A phenylalanine, the only aromatic residue at the site, sits on a strand beside a short glycine-containing loop in the target, a bacterial RNA-binding S4 domain-containing protein. The binder is a nanobody (VHH). All structures and effects on binding described here are computational predictions, not laboratory measurements.

Target sequence: MKVTGSERCGLRLDLFLKRCGILKRRTWAQEACERGMVFVDGRKAKPSMLVRPGQRVLLDLVDRTIEVEVLGVPPKAPARGEREKYYRILSERTKVLPL

Starting nanobody: QVQLVETGGGLVQPGGSLRLSCTASGYTSNIPFMNWVRQAPGKGLEWLSGIIVFSGSTYYVDSVKGRFTISRDNAKNTLYLQMNSLQPDDTAVYFCARGPGVGDVDEYDYWGQGTQVTVSS

Here is the predicted structure of the unmutated complex.
Amino acid sequence: MKVTGSERCGLRLDLFLKRCGILKRRTWAQEACERGMVFVDGRKAKPSMLVRPGQRVLLDLVDRTIEVEVLGVPPKAPARGEREKYYRILSERTKVLPL
Amino acid sequence: QVQLVETGGGLVQPGGSLRLSCTASGYTSNIPFMNWVRQAPGKGLEWLSGIIVFSGSTYYVDSVKGRFTISRDNAKNTLYLQMNSLQPDDTAVYFCARGPGVGDVDEYDYWGQGTQVTVSS
Repeated sequence: MKVTGSERCGLRLDLFLKRCGILKRRTWAQEACERGMVFVDGRKAKPSMLVRPGQRVLLDLVDRTIEVEVLGVPPKAPARGEREKYYRILSERTKVLPL
Repeated sequence: QVQLVETGGGLVQPGGSLRLSCTASGYTSNIPFMNWVRQAPGKGLEWLSGIIVFSGSTYYVDSVKGRFTISRDNAKNTLYLQMNSLQPDDTAVYFCARGPGVGDVDEYDYWGQGTQVTVSS
């Protein structure tokens, strides 16, 4: 039996963040990536980067820092109560903003 | 305003170990990544390892996995690199550095002055 590579297609990072409700709008996910606020496995990521289960996504936003592990990629927007089956929060910290 | 100071370099025999330290002053907890980078004589910069400061998540280049361990003591604002099983090709100046993420040294904005590690019989 031949061992095949991953049969799981990745999902664009901007769509993953939007569908999981981590960011409410896809355009906010795209802008955060373009401003250098989003990292996949420690590397700055474009909104089009494909993410897969097992990867870690860090959002270093103005008001907070969130790190999640990708558990799955939602094929369509999940129901609100189903979103958390696709990621796990590894850490979250609110930032003190300068005035 | 961040200042980074490396210590702990020196001369060691092949197979030996060293622990490098990098003490930050002026540092804030809002800087998410700290990194170790080295430069061998006549060569370019090589990223070795990085850590997310607030979570402790760590990353390594494949060539040092299992031999080098990055860690951080948040109370002392100190980053460490434990280096085991050192070989002559580990001879380099070792820097700690801050930047956006791991791996892309061209984007790092704060660097220490470096500490020399020499592995020789």

Residues are numbered sequentially along each chain, not by an antibody scheme. In the starting model, binder F33 and P100 rest against that phenylalanine, target F39, while CDR2 reaches target T65, E67 and R93. Each trial mutates the incumbent, the best nanobody so far.

## Trial 1: T58->A

T58->A in CDR2 ranks far higher than the starting design and becomes the incumbent. Neither threonine nor alanine holds a steady contact with the target, so the contacts do not explain the gain. An indirect effect on the shape of CDR2 is possible.

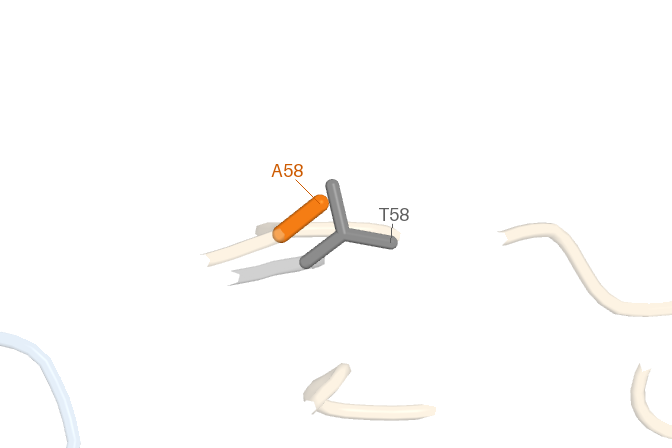
Binder T58->A, with the old side chain gray and the new one orange; target residues, blue in close-ups, are too distant to appear. Dashes in these pictures mark polar contacts in a single prediction; only those that persist from model to model count as bonds in the text.

## Trial 2: S57->T

S57->T in CDR2 is disfavored by the calculation and is not kept. Serine hydrogen-bonds to target R56 and E67, whereas threonine keeps the E67 bond and only leans against R56. Binder Y59 gains a contact with target G42. The added methyl group may hinder the hydroxyl from serving both charged partners.

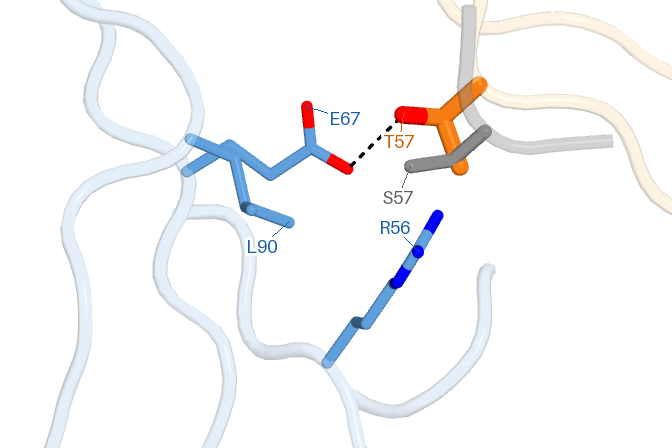
Binder S57->T with target R56, E67 and L90.

## Trial 3: P100->A

P100->A in CDR3 is predicted to stabilize the complex and is carried forward. Proline lies against target F39 and K44, while alanine touches only F39, and binder F33 loses its contact with target G42. These losses do not account for an improvement. Removing the proline ring may let the loop backbone settle more comfortably.

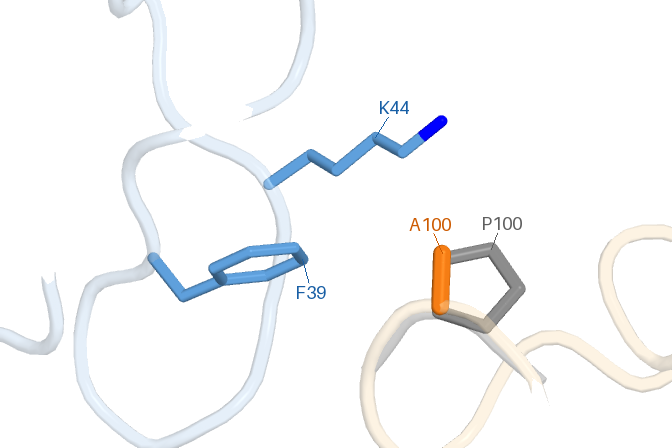
Binder P100->A with target F39 and K44.

## Trial 4: Y108->F

Y108->F in CDR3 ranks about level with the incumbent, so tyrosine stays. Neither ring engages the target consistently, which suggests that the hydroxyl matters little. Elsewhere, binder S57 gains packing against target R56 and binder V102 gains a backbone hydrogen bond to target R43, without evident benefit.

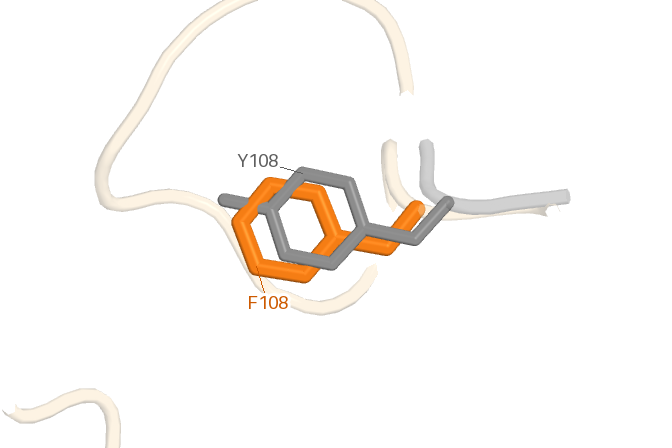
Binder Y108->F, with no target residue near enough to be drawn.

## Trial 5: N30->W

With N30->W in CDR1, the design ranks lower and is set aside. Asparagine and tryptophan both rest on target K95, so the much larger side chain finds no new partner. The contacts give no clear reason for the decline.

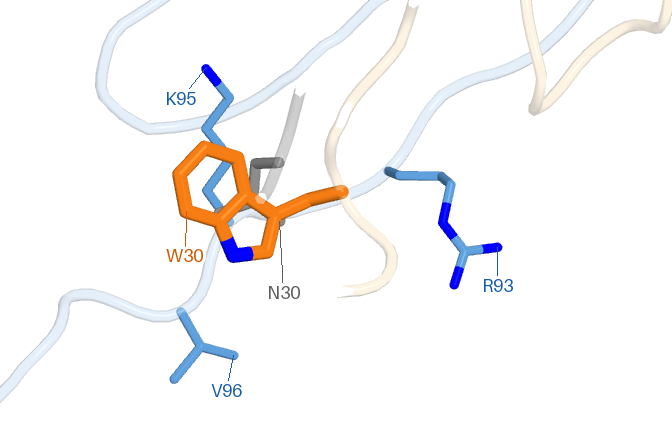
Binder N30->W with target R93, K95 and V96.

## Trial 6: V102->W

V102->W in CDR3 is predicted to destabilize the complex greatly and is discarded. Valine sits against target G42, and their backbones share a hydrogen bond. With tryptophan, the nanobody cannot be placed reliably on the target. The indole is probably too bulky for a position where the two main chains approach so closely.

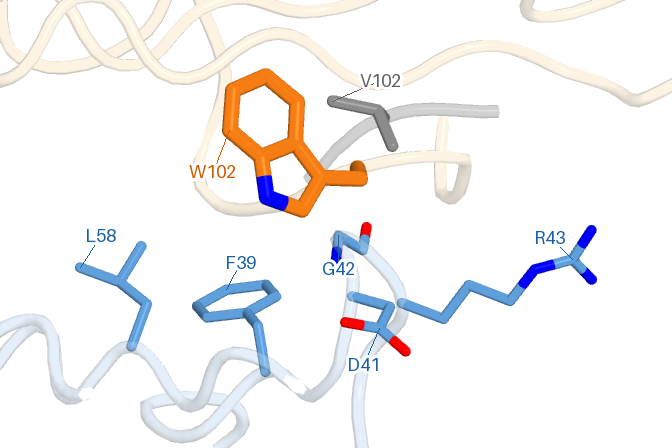
Binder V102->W with target F39, D41, G42, R43 and L58.

## Trial 7: G101->W

G101->W in CDR3 ranks far lower, leaving the incumbent unchanged. Glycine only grazes target F39 and G42, and the tryptophan variant has no dependable binding geometry. Light contact need not mean spare room: glycine may permit a close approach or a backbone bend that other residues resist.

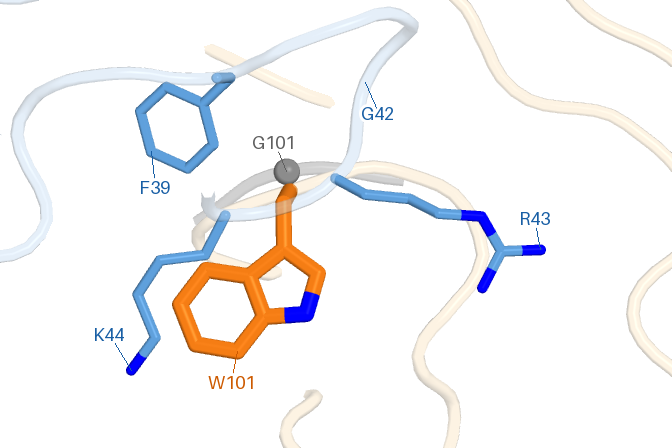
Binder G101->W with target F39, G42, R43 and K44.

## Trial 8: G101->P

G101->P is strongly disfavored by the calculation and is dropped. Where glycine brushes target F39 and G42, proline presses on G42, which binder Y59 now also contacts. Proline restricts backbone angles severely, so a strained loop may outweigh the added packing.

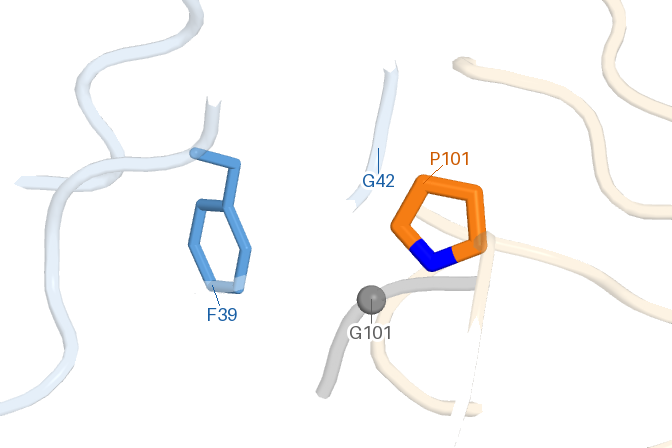
Binder G101->P with target F39 and G42.

## Trial 9: I52->V

I52->V in CDR2 ranks higher and joins T58->A and P100->A in the incumbent. Valine retains isoleucine's packing against target L58 and E67. In addition, binder F33 regains target G42 and binder S57 settles against target R56. Trimming a carbon while keeping a branched, nonpolar side chain plausibly lets neighboring residues fit more closely.

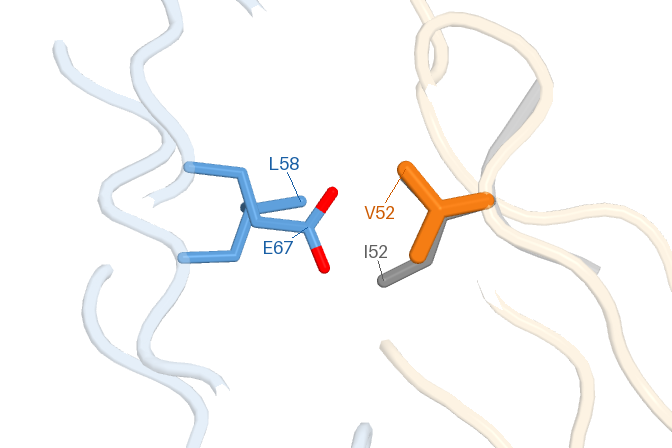
Binder I52->V with target L58 and E67.

## Trial 10: G101->L

G101->L in CDR3 is predicted to destabilize the complex severely, and glycine is retained. Its faint contact with target F39 and G42 gives way to a model too uncertain to interpret. Leucine often suits an aromatic neighbor, but this position seems to lack the room or the backbone geometry for it.

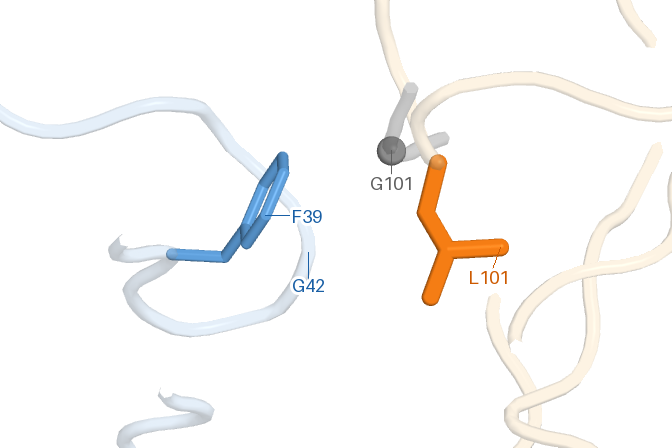
Binder G101->L with target F39 and G42.

## Trial 11: F54->T

After F54->T in CDR2, the design ranks lower and the incumbent stands. Phenylalanine lies across target T65 and R93. Threonine keeps the R93 contact and adds a hydrogen bond to target S91, but no longer reaches T65. The new polar bond apparently cannot replace the broad surface of the ring.

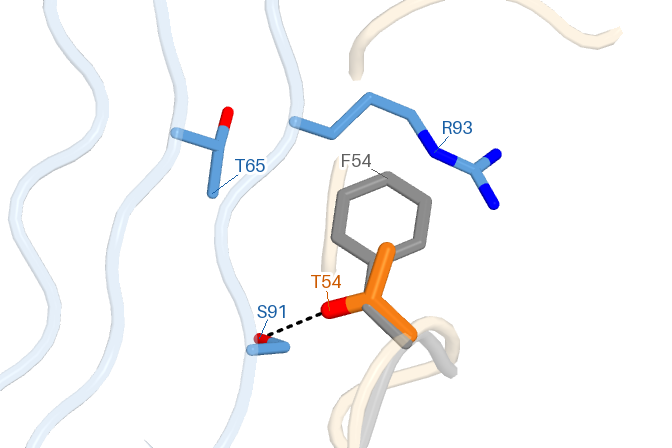
Binder F54->T with target T65, S91 and R93.

## Trial 12: G101->Y

G101->Y in CDR3 is heavily disfavored by the calculation and is not adopted. Glycine skims target F39 and G42, whereas tyrosine yields no trustworthy arrangement of the complex. Nothing therefore supports ring stacking on F39, and crowding or loop distortion is again a plausible cause.

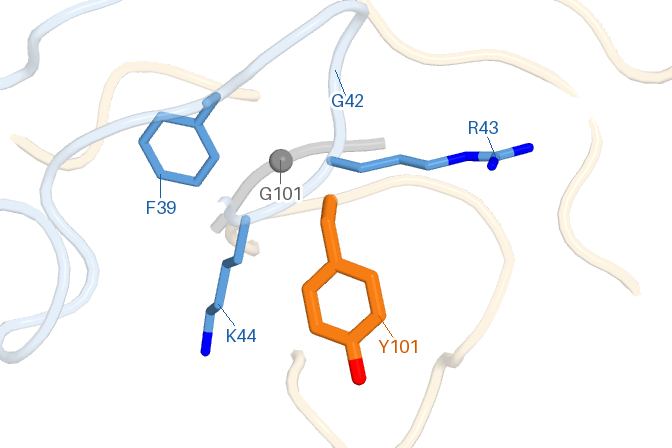
Binder G101->Y with target F39, G42, R43 and K44.

## Trial 13: Y59->R

Y59->R in CDR2 ranks far lower and is rejected. Tyrosine rests against target D41. Arginine could in principle pair with that aspartate, but the variant's placement is unreliable. Loss of the flat ring, or repulsion from nearby target R43 and R56, may be responsible.

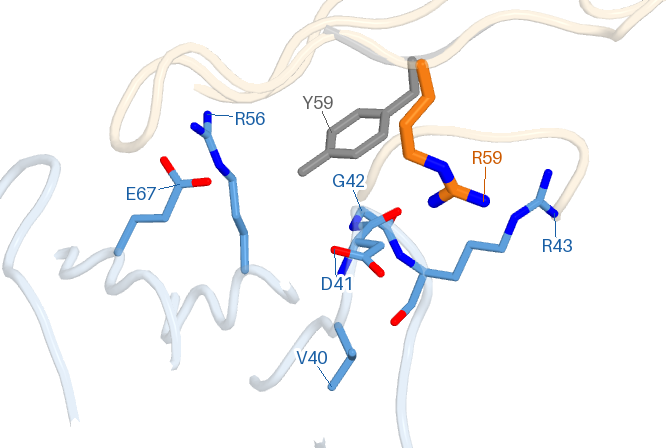
Binder Y59->R, laid onto the earlier design's pose, with target V40, D41, G42, R43, R56 and E67.

## Trial 14: V102->Y

V102->Y in CDR3 is predicted to destabilize the complex substantially, so valine remains. Tyrosine preserves the backbone hydrogen bond and packing with target G42 and extends to target R43. Binder Y27 gains a hydrogen bond to the backbone of target V96 and touches target P98, while binder Y59 meets target G42.

However, binder P32, F54 and S57 lose their packing against target L58, T65 and R56, respectively. Taken with the tryptophan result, this suggests that a large ring here disturbs how the nanobody sits on the target's strands.

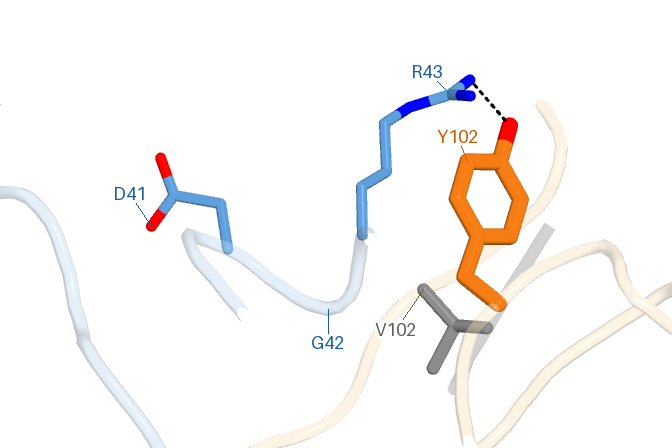
Binder V102->Y with target D41, G42 and R43.

## Trial 15: G101->A

With G101->A in CDR3, the design ranks far lower and is not carried forward. Alanine turns glycine's glancing contact into packing on target F39, and binder Y59 gains target G42. Meanwhile, binder V52 and S57 lose packing against target E67 and R56, respectively. Since a methyl group fares badly, as do all the larger replacements tried, the position appears to need glycine's small size or backbone freedom.

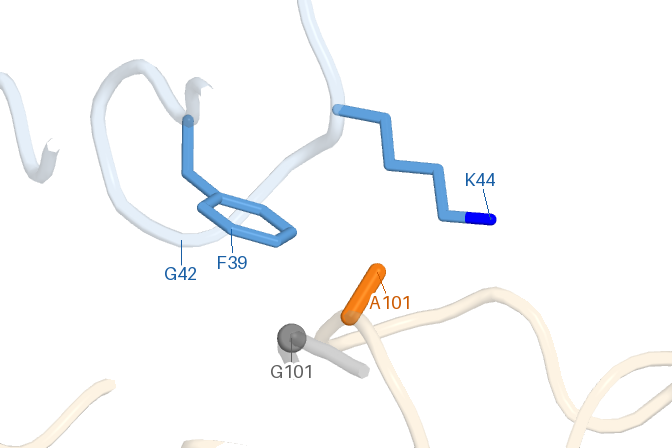
Binder G101->A with target F39, G42 and K44.

## Trial 16: G103->N

G103->N in CDR3 is strongly disfavored by the calculation, and the incumbent holds. Glycine scarcely reaches target R43. Asparagine packs against it, but binder A100 loses its contact with target F39. A side chain here may reshape the loop and draw it away from that ring.

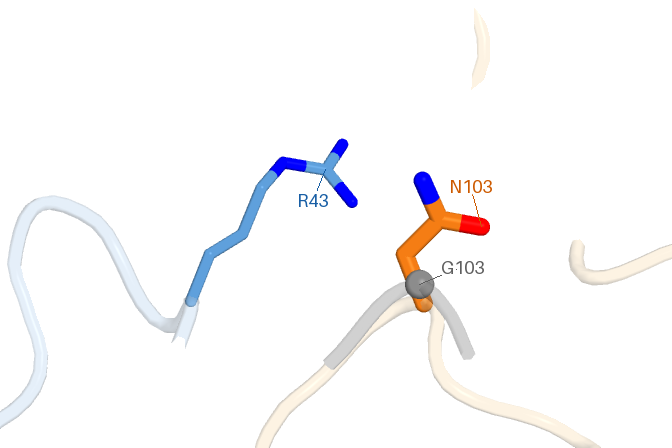
Binder G103->N with target R43.

## The resulting design

The best design overall carries I52->V, T58->A and P100->A. It ranks far higher than the starting nanobody, and its interface is predicted with confidence.

Final nanobody: QVQLVETGGGLVQPGGSLRLSCTASGYTSNIPFMNWVRQAPGKGLEWLSGIVVFSGSAYYVDSVKGRFTISRDNAKNTLYLQMNSLQPDDTAVYFCARGAGVGDVDEYDYWGQGTQVTVSS

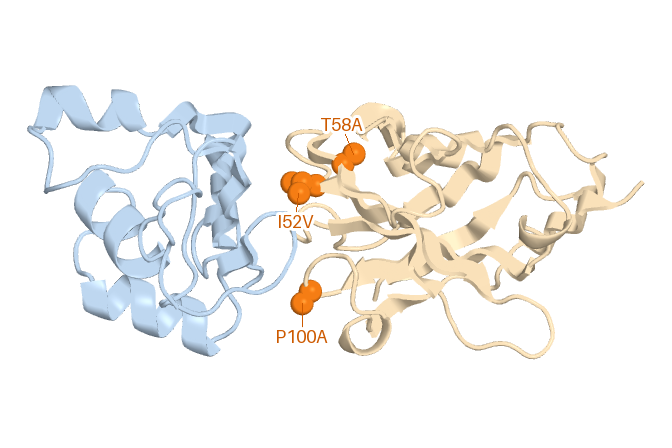
The whole final complex, with the target pale blue, the binder pale orange and the mutated side chains V52, A58 and A100 as orange spheres.

## What the target wants from a binder

The predictions favor nonpolar packing across the target's strands: binder P32 on target L58 and D60, binder F33 on target F39 and L58, and binder F54 on target T65 and R93. At binder position 52, valine is preferred to isoleucine. Polar contacts complete the interface, with binder S55 and S57 hydrogen-bonding to target E67, S57 also to target R56, and binder E107 forming a salt bridge with target K44. Binder P32, F33, S55 and E107 are never mutated, so their roles rest on the modelled contacts alone.

Against target F39 and the adjoining loop, the calculation favors a compact CDR3, with alanine at 100, glycine at 101 and 103, and valine at 102 bonded backbone to backbone with target G42. In CDR2 it prefers alanine at 58, for reasons the contacts leave open, and tyrosine at 59.

The binder changes that the predictions advise against are side chains at 101 or 103, large aromatics at 102 and arginine at 59, along with the less costly threonine at 54 or 57 and tryptophan at 30. Every favored mutation makes a side chain smaller, and none gives the mutated residue a new partner on the target.